A lone leucine sits among polar and charged side chains on a helix of the target, a bacterial DUF503 domain-containing protein. That helix and the neighboring strands form the site for a 115-residue nanobody. The structures here are models, so every effect on binding is a prediction, not a measurement.

Target sequence: MHIAILTVSISLPGCRSLKEKRQRMGGIHERFGRNPAVAVCESGERDRLDASEWTFVVVAQESQKVESLCNEIEERLLRSVDGRVGEMTREWL

Starting nanobody: QVQLQESGGGLVQPGGSLRLSCAASGSIFSSYLMGWYRQPPGKQREWVATILPKGYTNYADSVKGRFAISRDNAKNTVYLQMNDLKPEDTAVYYCNAYKRGRNSWGQGTQVTVSS

A model of the two together, with the target as the first chain:
């Protein structure tokens, strides 16, 4: 069993309400939270309108599967997130 | 594998400017998420700025409006223009290249802001 933690910071220039932030960021949980190998939550900057931090915990029997899922999450975020990615970090447990 | 080498650090007075450079070699530079981190004396390394392969930039709150990250793909070089420097900006500055969970780091360049 292998576990990785992926943390991503996102800025939301021009975001003016918590409702707007939830609309722009809510797709992250819905999109990635359906995979039983992935737990996802907003892990920081919750009180800011123009910033968000998201954490993904990925678990599988094989490290190659964990790595592949983390790579997919990163690629989909970079391609489609409604914001600007700042920092990405990946830690293995 | 990407090798990174920083340059341009030094001693500067408050309100001054410096331009850091990071030369990259070995790999396809244009596909990496490039960034700058810094480690102030006695503190943990902290993120400063990121430039994406497509050219979009993002900055830590503490440097927003004063620092500018850029890249020159023809020279495989990333820059950090630092303006209106403050004593709190004193740190070792590290260039970082990130791709698919892998980080490459330079050796660091010292920036000291002192009156």

Residues are numbered sequentially along each chain, not by an antibody scheme. Every swap is in the nanobody, and each variant is built on and compared with the best design so far.

## Position 33

What does L33I do in CDR1? It is predicted to be very harmful. L33 only grazes target L78, and with isoleucine the nanobody has no reliable placement. So light a contact does not explain the loss.

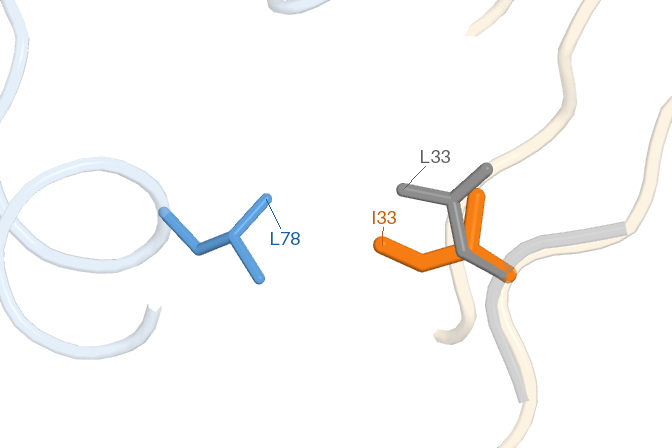
L33I overlaid on the earlier pose near L78, with the old side chain gray, the new one orange and target residues blue. Here and below, any dashes link polar atoms that lie close in one sampled model; the discussion ignores those that don't recur across predictions.

## Positions 50 and 100

How does T50I+R100K fare? It is far inferior by the score. T50 hydrogen-bonds to the target's G86 backbone, and R100 forms a salt bridge with target E75. Isoleucine lacks the hydroxyl and lysine has less reach, so either might explain why the pose becomes uncertain.

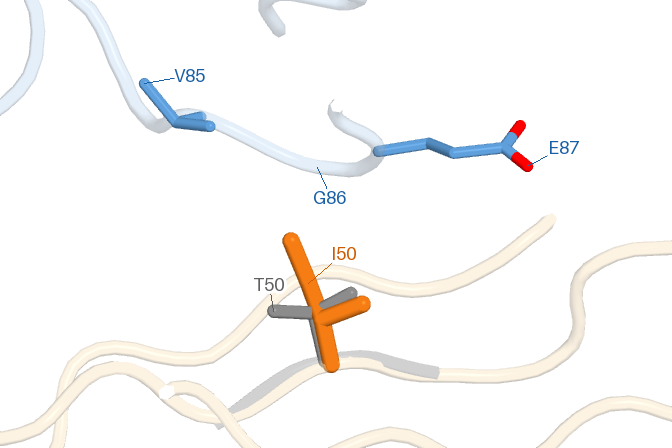
T50I overlaid on the earlier pose, with target V85, G86 and E87.

## Positions 100 and 101

What about R100Y+G101K in CDR3? The pair is predicted to be very harmful, leaving no dependable pose. It removes the charge facing target E75 and adds a long side chain where glycine skims target E74 and R90. Their effects cannot be separated here.

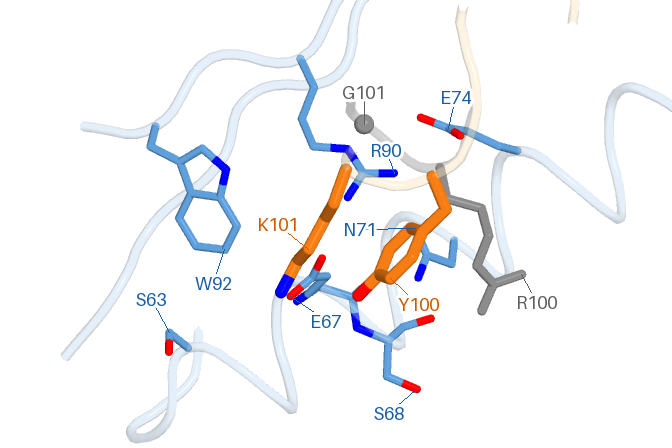
R100Y+G101K overlaid on the earlier pose, near target N71, E74 and R90.

## Position 52

Does L52F suit CDR2? By the score it is far inferior. L52 rests against target L78, and with phenylalanine no convincing complex emerges. A rigid ring may fit poorly here despite being hydrophobic.

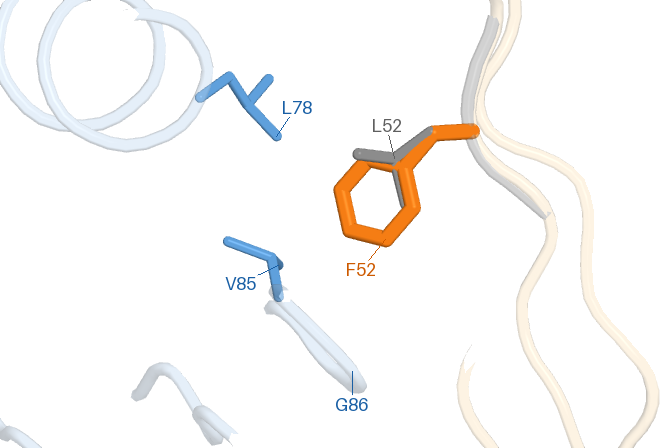
L52F overlaid on the earlier pose, with target L78, V85 and G86.

## Positions 100 and 102

What follows from R100G+R102Q? The predicted harm is large, and the placement becomes uncertain. Glycine cannot reproduce R100's contacts with target N71 and E75, while R102 only brushes target E67. Losing both positive charges beside an acidic helix may contribute.

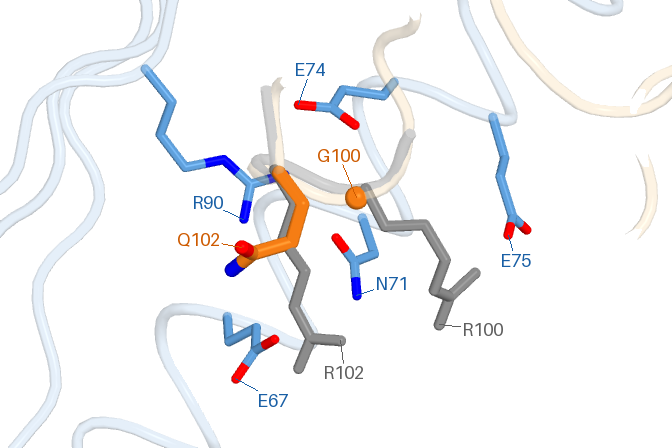
R100G+R102Q, with target E67, N71 and E75.

## Positions 33 and 102

Is L33Y+R102S an improvement? It is far inferior by the score. The original residues have only glancing contacts, with target L78 and E67 respectively, and the variant has no trustworthy pose, so the cause is unclear.

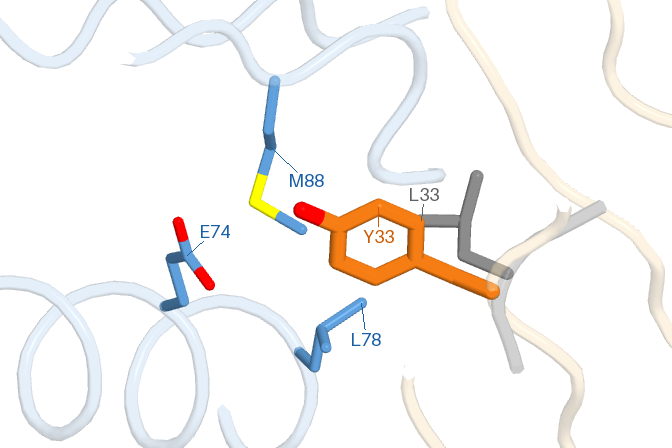
L33Y, with target E74, L78 and M88.

## Positions 52 and 53

What happens with L52D+P53Y? The pair is predicted to be very helpful and is carried forward. D52 mostly withdraws from target L78, while Y53 lays its ring on that leucine, where proline had no steady contact. Nanobody L33 also reaches target M88, and W47 and K54 gain hydrogen bonds to the target backbone at G86 and L78. The interface seems to settle more closely, though neither swap can take sole credit.

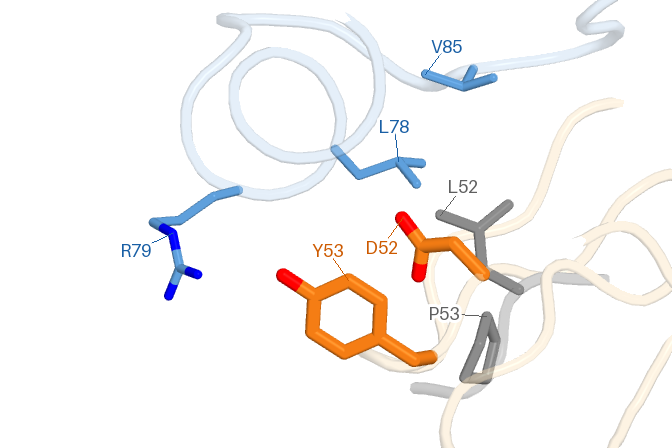
L52D+P53Y, with target L78, R79 and V85.

## Positions 52 and 58

Where does D52N+N58S lead? To a variant far inferior by the score. Position 52 still just grazes target L78. S58 keeps the hydrogen bond to target S11 but loses asparagine's bond to the R84 backbone and its packing on V85 and G86. Nanobody W47 and T57 also lose hydrogen bonds, although K64 gains a salt bridge to target D50. Serine may be too short to hold the strand, but D52N could share the blame.

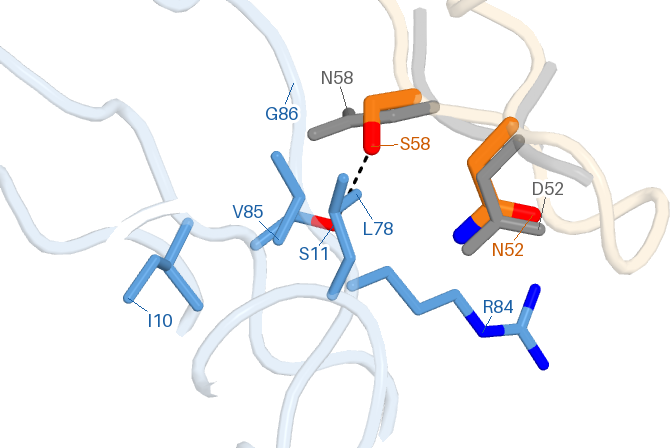
D52N+N58S, with target S11, L78, R84, V85 and G86.

## Position 31

Does S31W make a difference? It is predicted to be helpful and joins the best design so far. Neither serine nor tryptophan touches the target steadily, but the backbone of nanobody R100 gains a hydrogen bond to target E74. The benefit may be indirect.

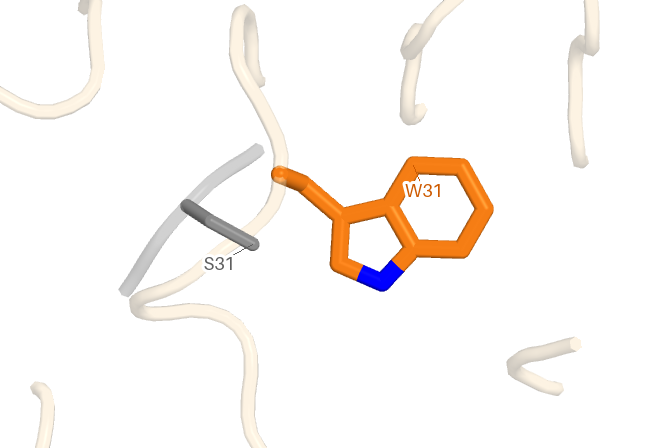
S31W, with no target residue close enough to draw.

## Positions 32 and 54

How does Y32R+K54L compare? It is inferior by the score. R32 preserves tyrosine's packing on target E75 and L78 and turns its hydrogen bond with E75 into a salt bridge. However, nanobody R100 loses its bonds to E74 and E75, suggesting that the arginines compete. Meanwhile, L54 gives up lysine's hydrogen bond to the target's L78 backbone, and Y56 leaves target R84.

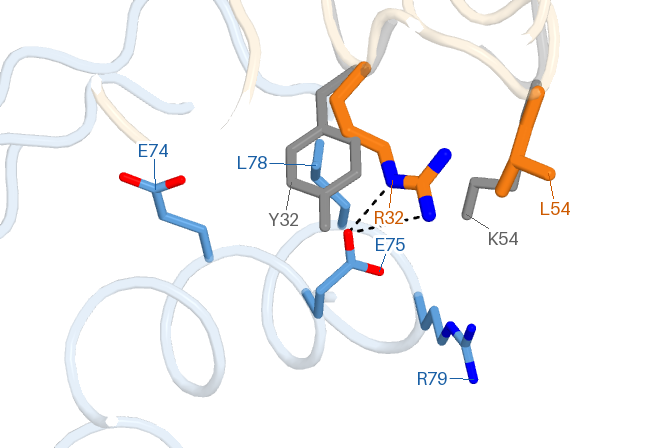
Y32R+K54L, with target E74, E75, L78 and R79.

## Positions 29 and 100

What comes of F29S+R100Y? This pair is predicted to be helpful, and both swaps are kept. Y100 replaces the salt bridge to target E75 with a hydrogen bond and ring packing, retaining the contacts with N71 and E74. Position 29 has no steady contact before or after, yet nearby W31 now covers target E75, L78 and R79 as Y32 moves off. Removing phenylalanine may let CDR1 rearrange, though the swaps' shares are unknown.

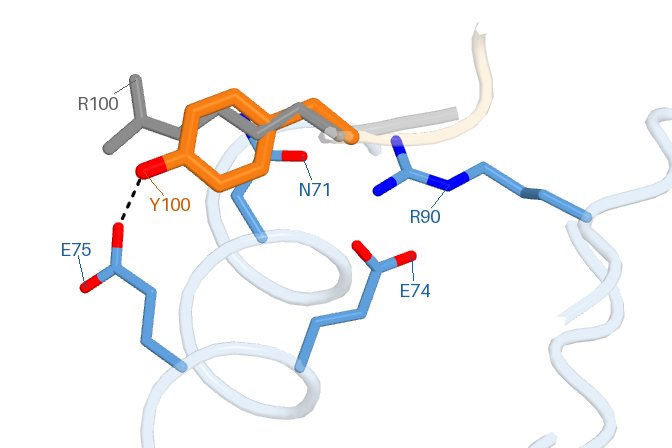
R100Y, with target N71, E74, E75 and R90.

## Position 98

Does the larger ring of Y98W pay off? The variant is inferior by the score. Tryptophan keeps tyrosine's hydrogen bond to target E74 and its packing on E74 and M88, and adds T89 and R90. These contacts do not explain the decline, but they show that touching more need not mean faring better.

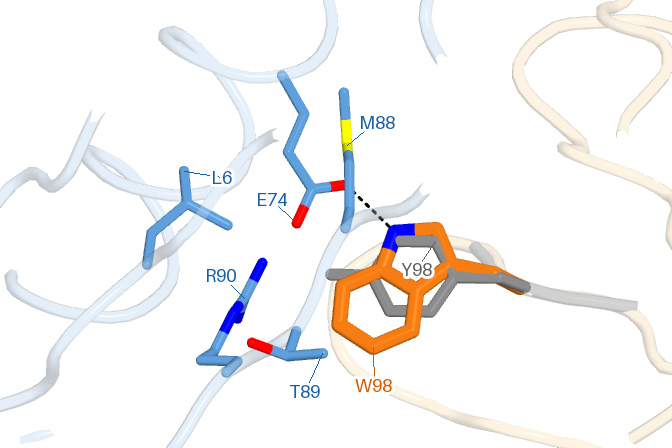
Y98W, with target E74, M88, T89 and R90.

## Tyrosine at 33

What does L33Y do alone? It is predicted to be very harmful. L33 now nestles against target L78, V85 and M88, and tyrosine trades all that for a hydrogen bond to the M88 backbone. Nanobody W31 also yields its place on the helix to Y32. With isoleucine faring badly earlier, leucine's shape seems to matter as well as its hydrophobicity.

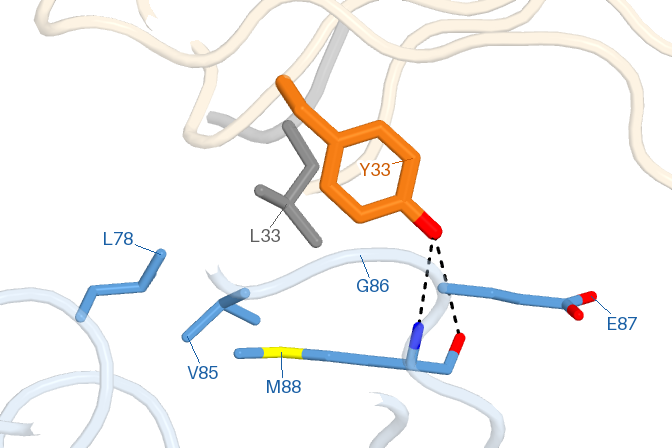
L33Y, with target L78, V85 and M88.

## Position 101

What is the effect of G101M? By the score, the variant is far inferior. Glycine only skims target E74 and R90, whereas methionine lies against E67, C70, R90 and W92, and its backbone bonds to E74 and R90. Yet nanobody Y32 again replaces W31 on the helix. Bulk here may shift the binder unfavorably, which would also fit the earlier variant containing G101K.

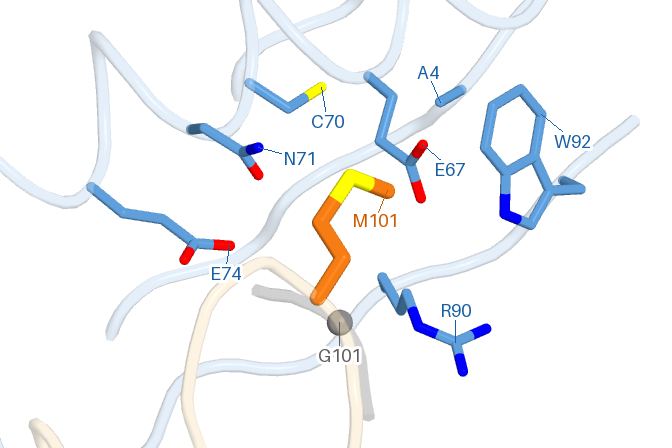
G101M, with target E67, C70, E74, R90 and W92.

## Position 56

Does Y56H change anything? It is predicted to be harmless but no better, so tyrosine stays. Both rings lie against target R84, suggesting that a flat side chain suffices there.

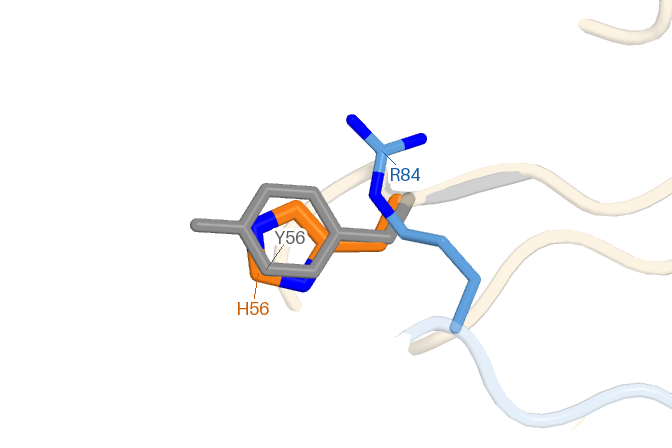
Y56H, with target R84.

## Position 50

How does T50K turn out? Its predicted effect is very harmful. Lysine reaches the acidic target E87 but forms no salt bridge, and threonine's hydrogen bond and packing at G86 disappear. Framework Y37 and W47 lose their packing on this strand too. A long side chain probably crowds a spot where the target's glycine allows close approach.

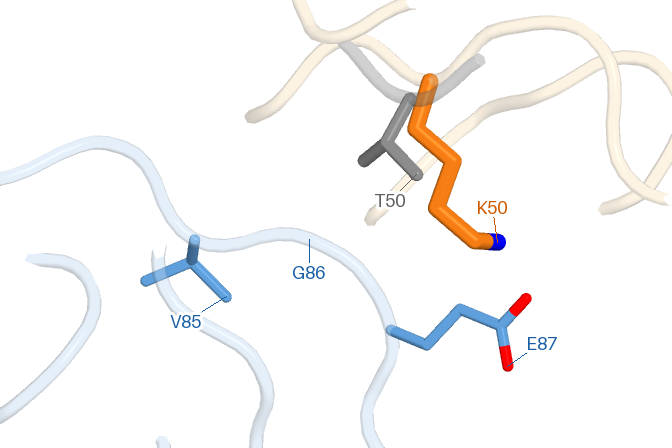
T50K, with target V85, G86 and E87.

## Positions 50 and 53

What do the smaller side chains of T50S+Y53A bring? A variant inferior by the score. Serine keeps the hydrogen bond to the target's G86 backbone but loses threonine's packing, and alanine loses tyrosine's contact with target L78. Nanobody W31 again gives way to Y32. Either trimmed side chain could be responsible.

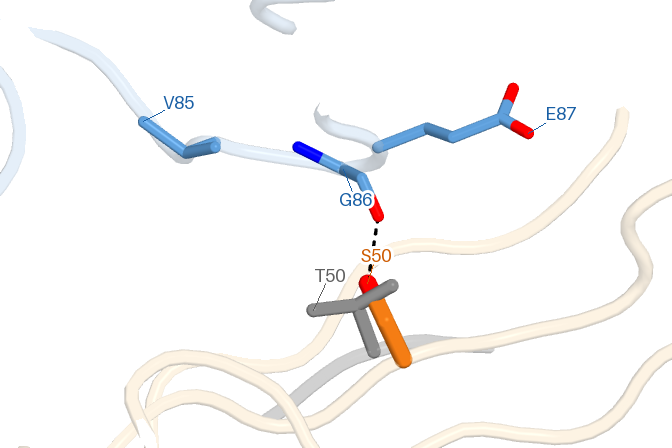
T50S, with target V85, G86 and E87.

## What the target favors

The best design overall carries F29S+S31W+L52D+P53Y+R100Y. It is far superior to the start by the score, and its modeled interface is confident.

Final nanobody: QVQLQESGGGLVQPGGSLRLSCAASGSISSWYLMGWYRQPPGKQREWVATIDYKGYTNYADSVKGRFAISRDNAKNTVYLQMNDLKPEDTAVYYCNAYKYGRNSWGQGTQVTVSS

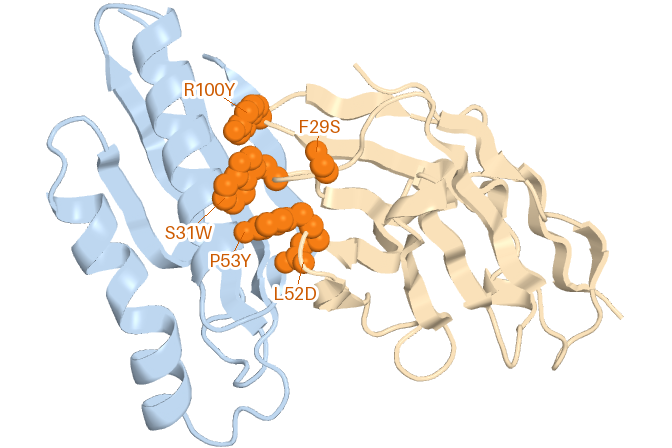
The final complex, with the target pale blue, the nanobody pale orange and side chains that differ from the start as orange spheres.

The predictions favor hydrophobic cover around target L78: aromatic rings at nanobody 31 and 53, and leucine at 33, reaching across to target V85 and M88. Nanobody K54 adds hydrogen bonds to the helix backbone. Target E74 and E75 are well served by tyrosines at 98 and 100, which combine packing with hydrogen bonding and need no positive charge.

Along the target strand from R84 to E87, the predictions favor a close, polar fit, with threonine at nanobody 50 and asparagine at 58, supported by Y37, W47 and T57. Position 56 accepts either tyrosine or histidine.

They disfavor larger side chains at 33, 50, 98 and 101, phenylalanine at 52, and changes that pull W31 off the helix. An extra contact or salt bridge is a poor bargain in these models when it displaces contacts already there.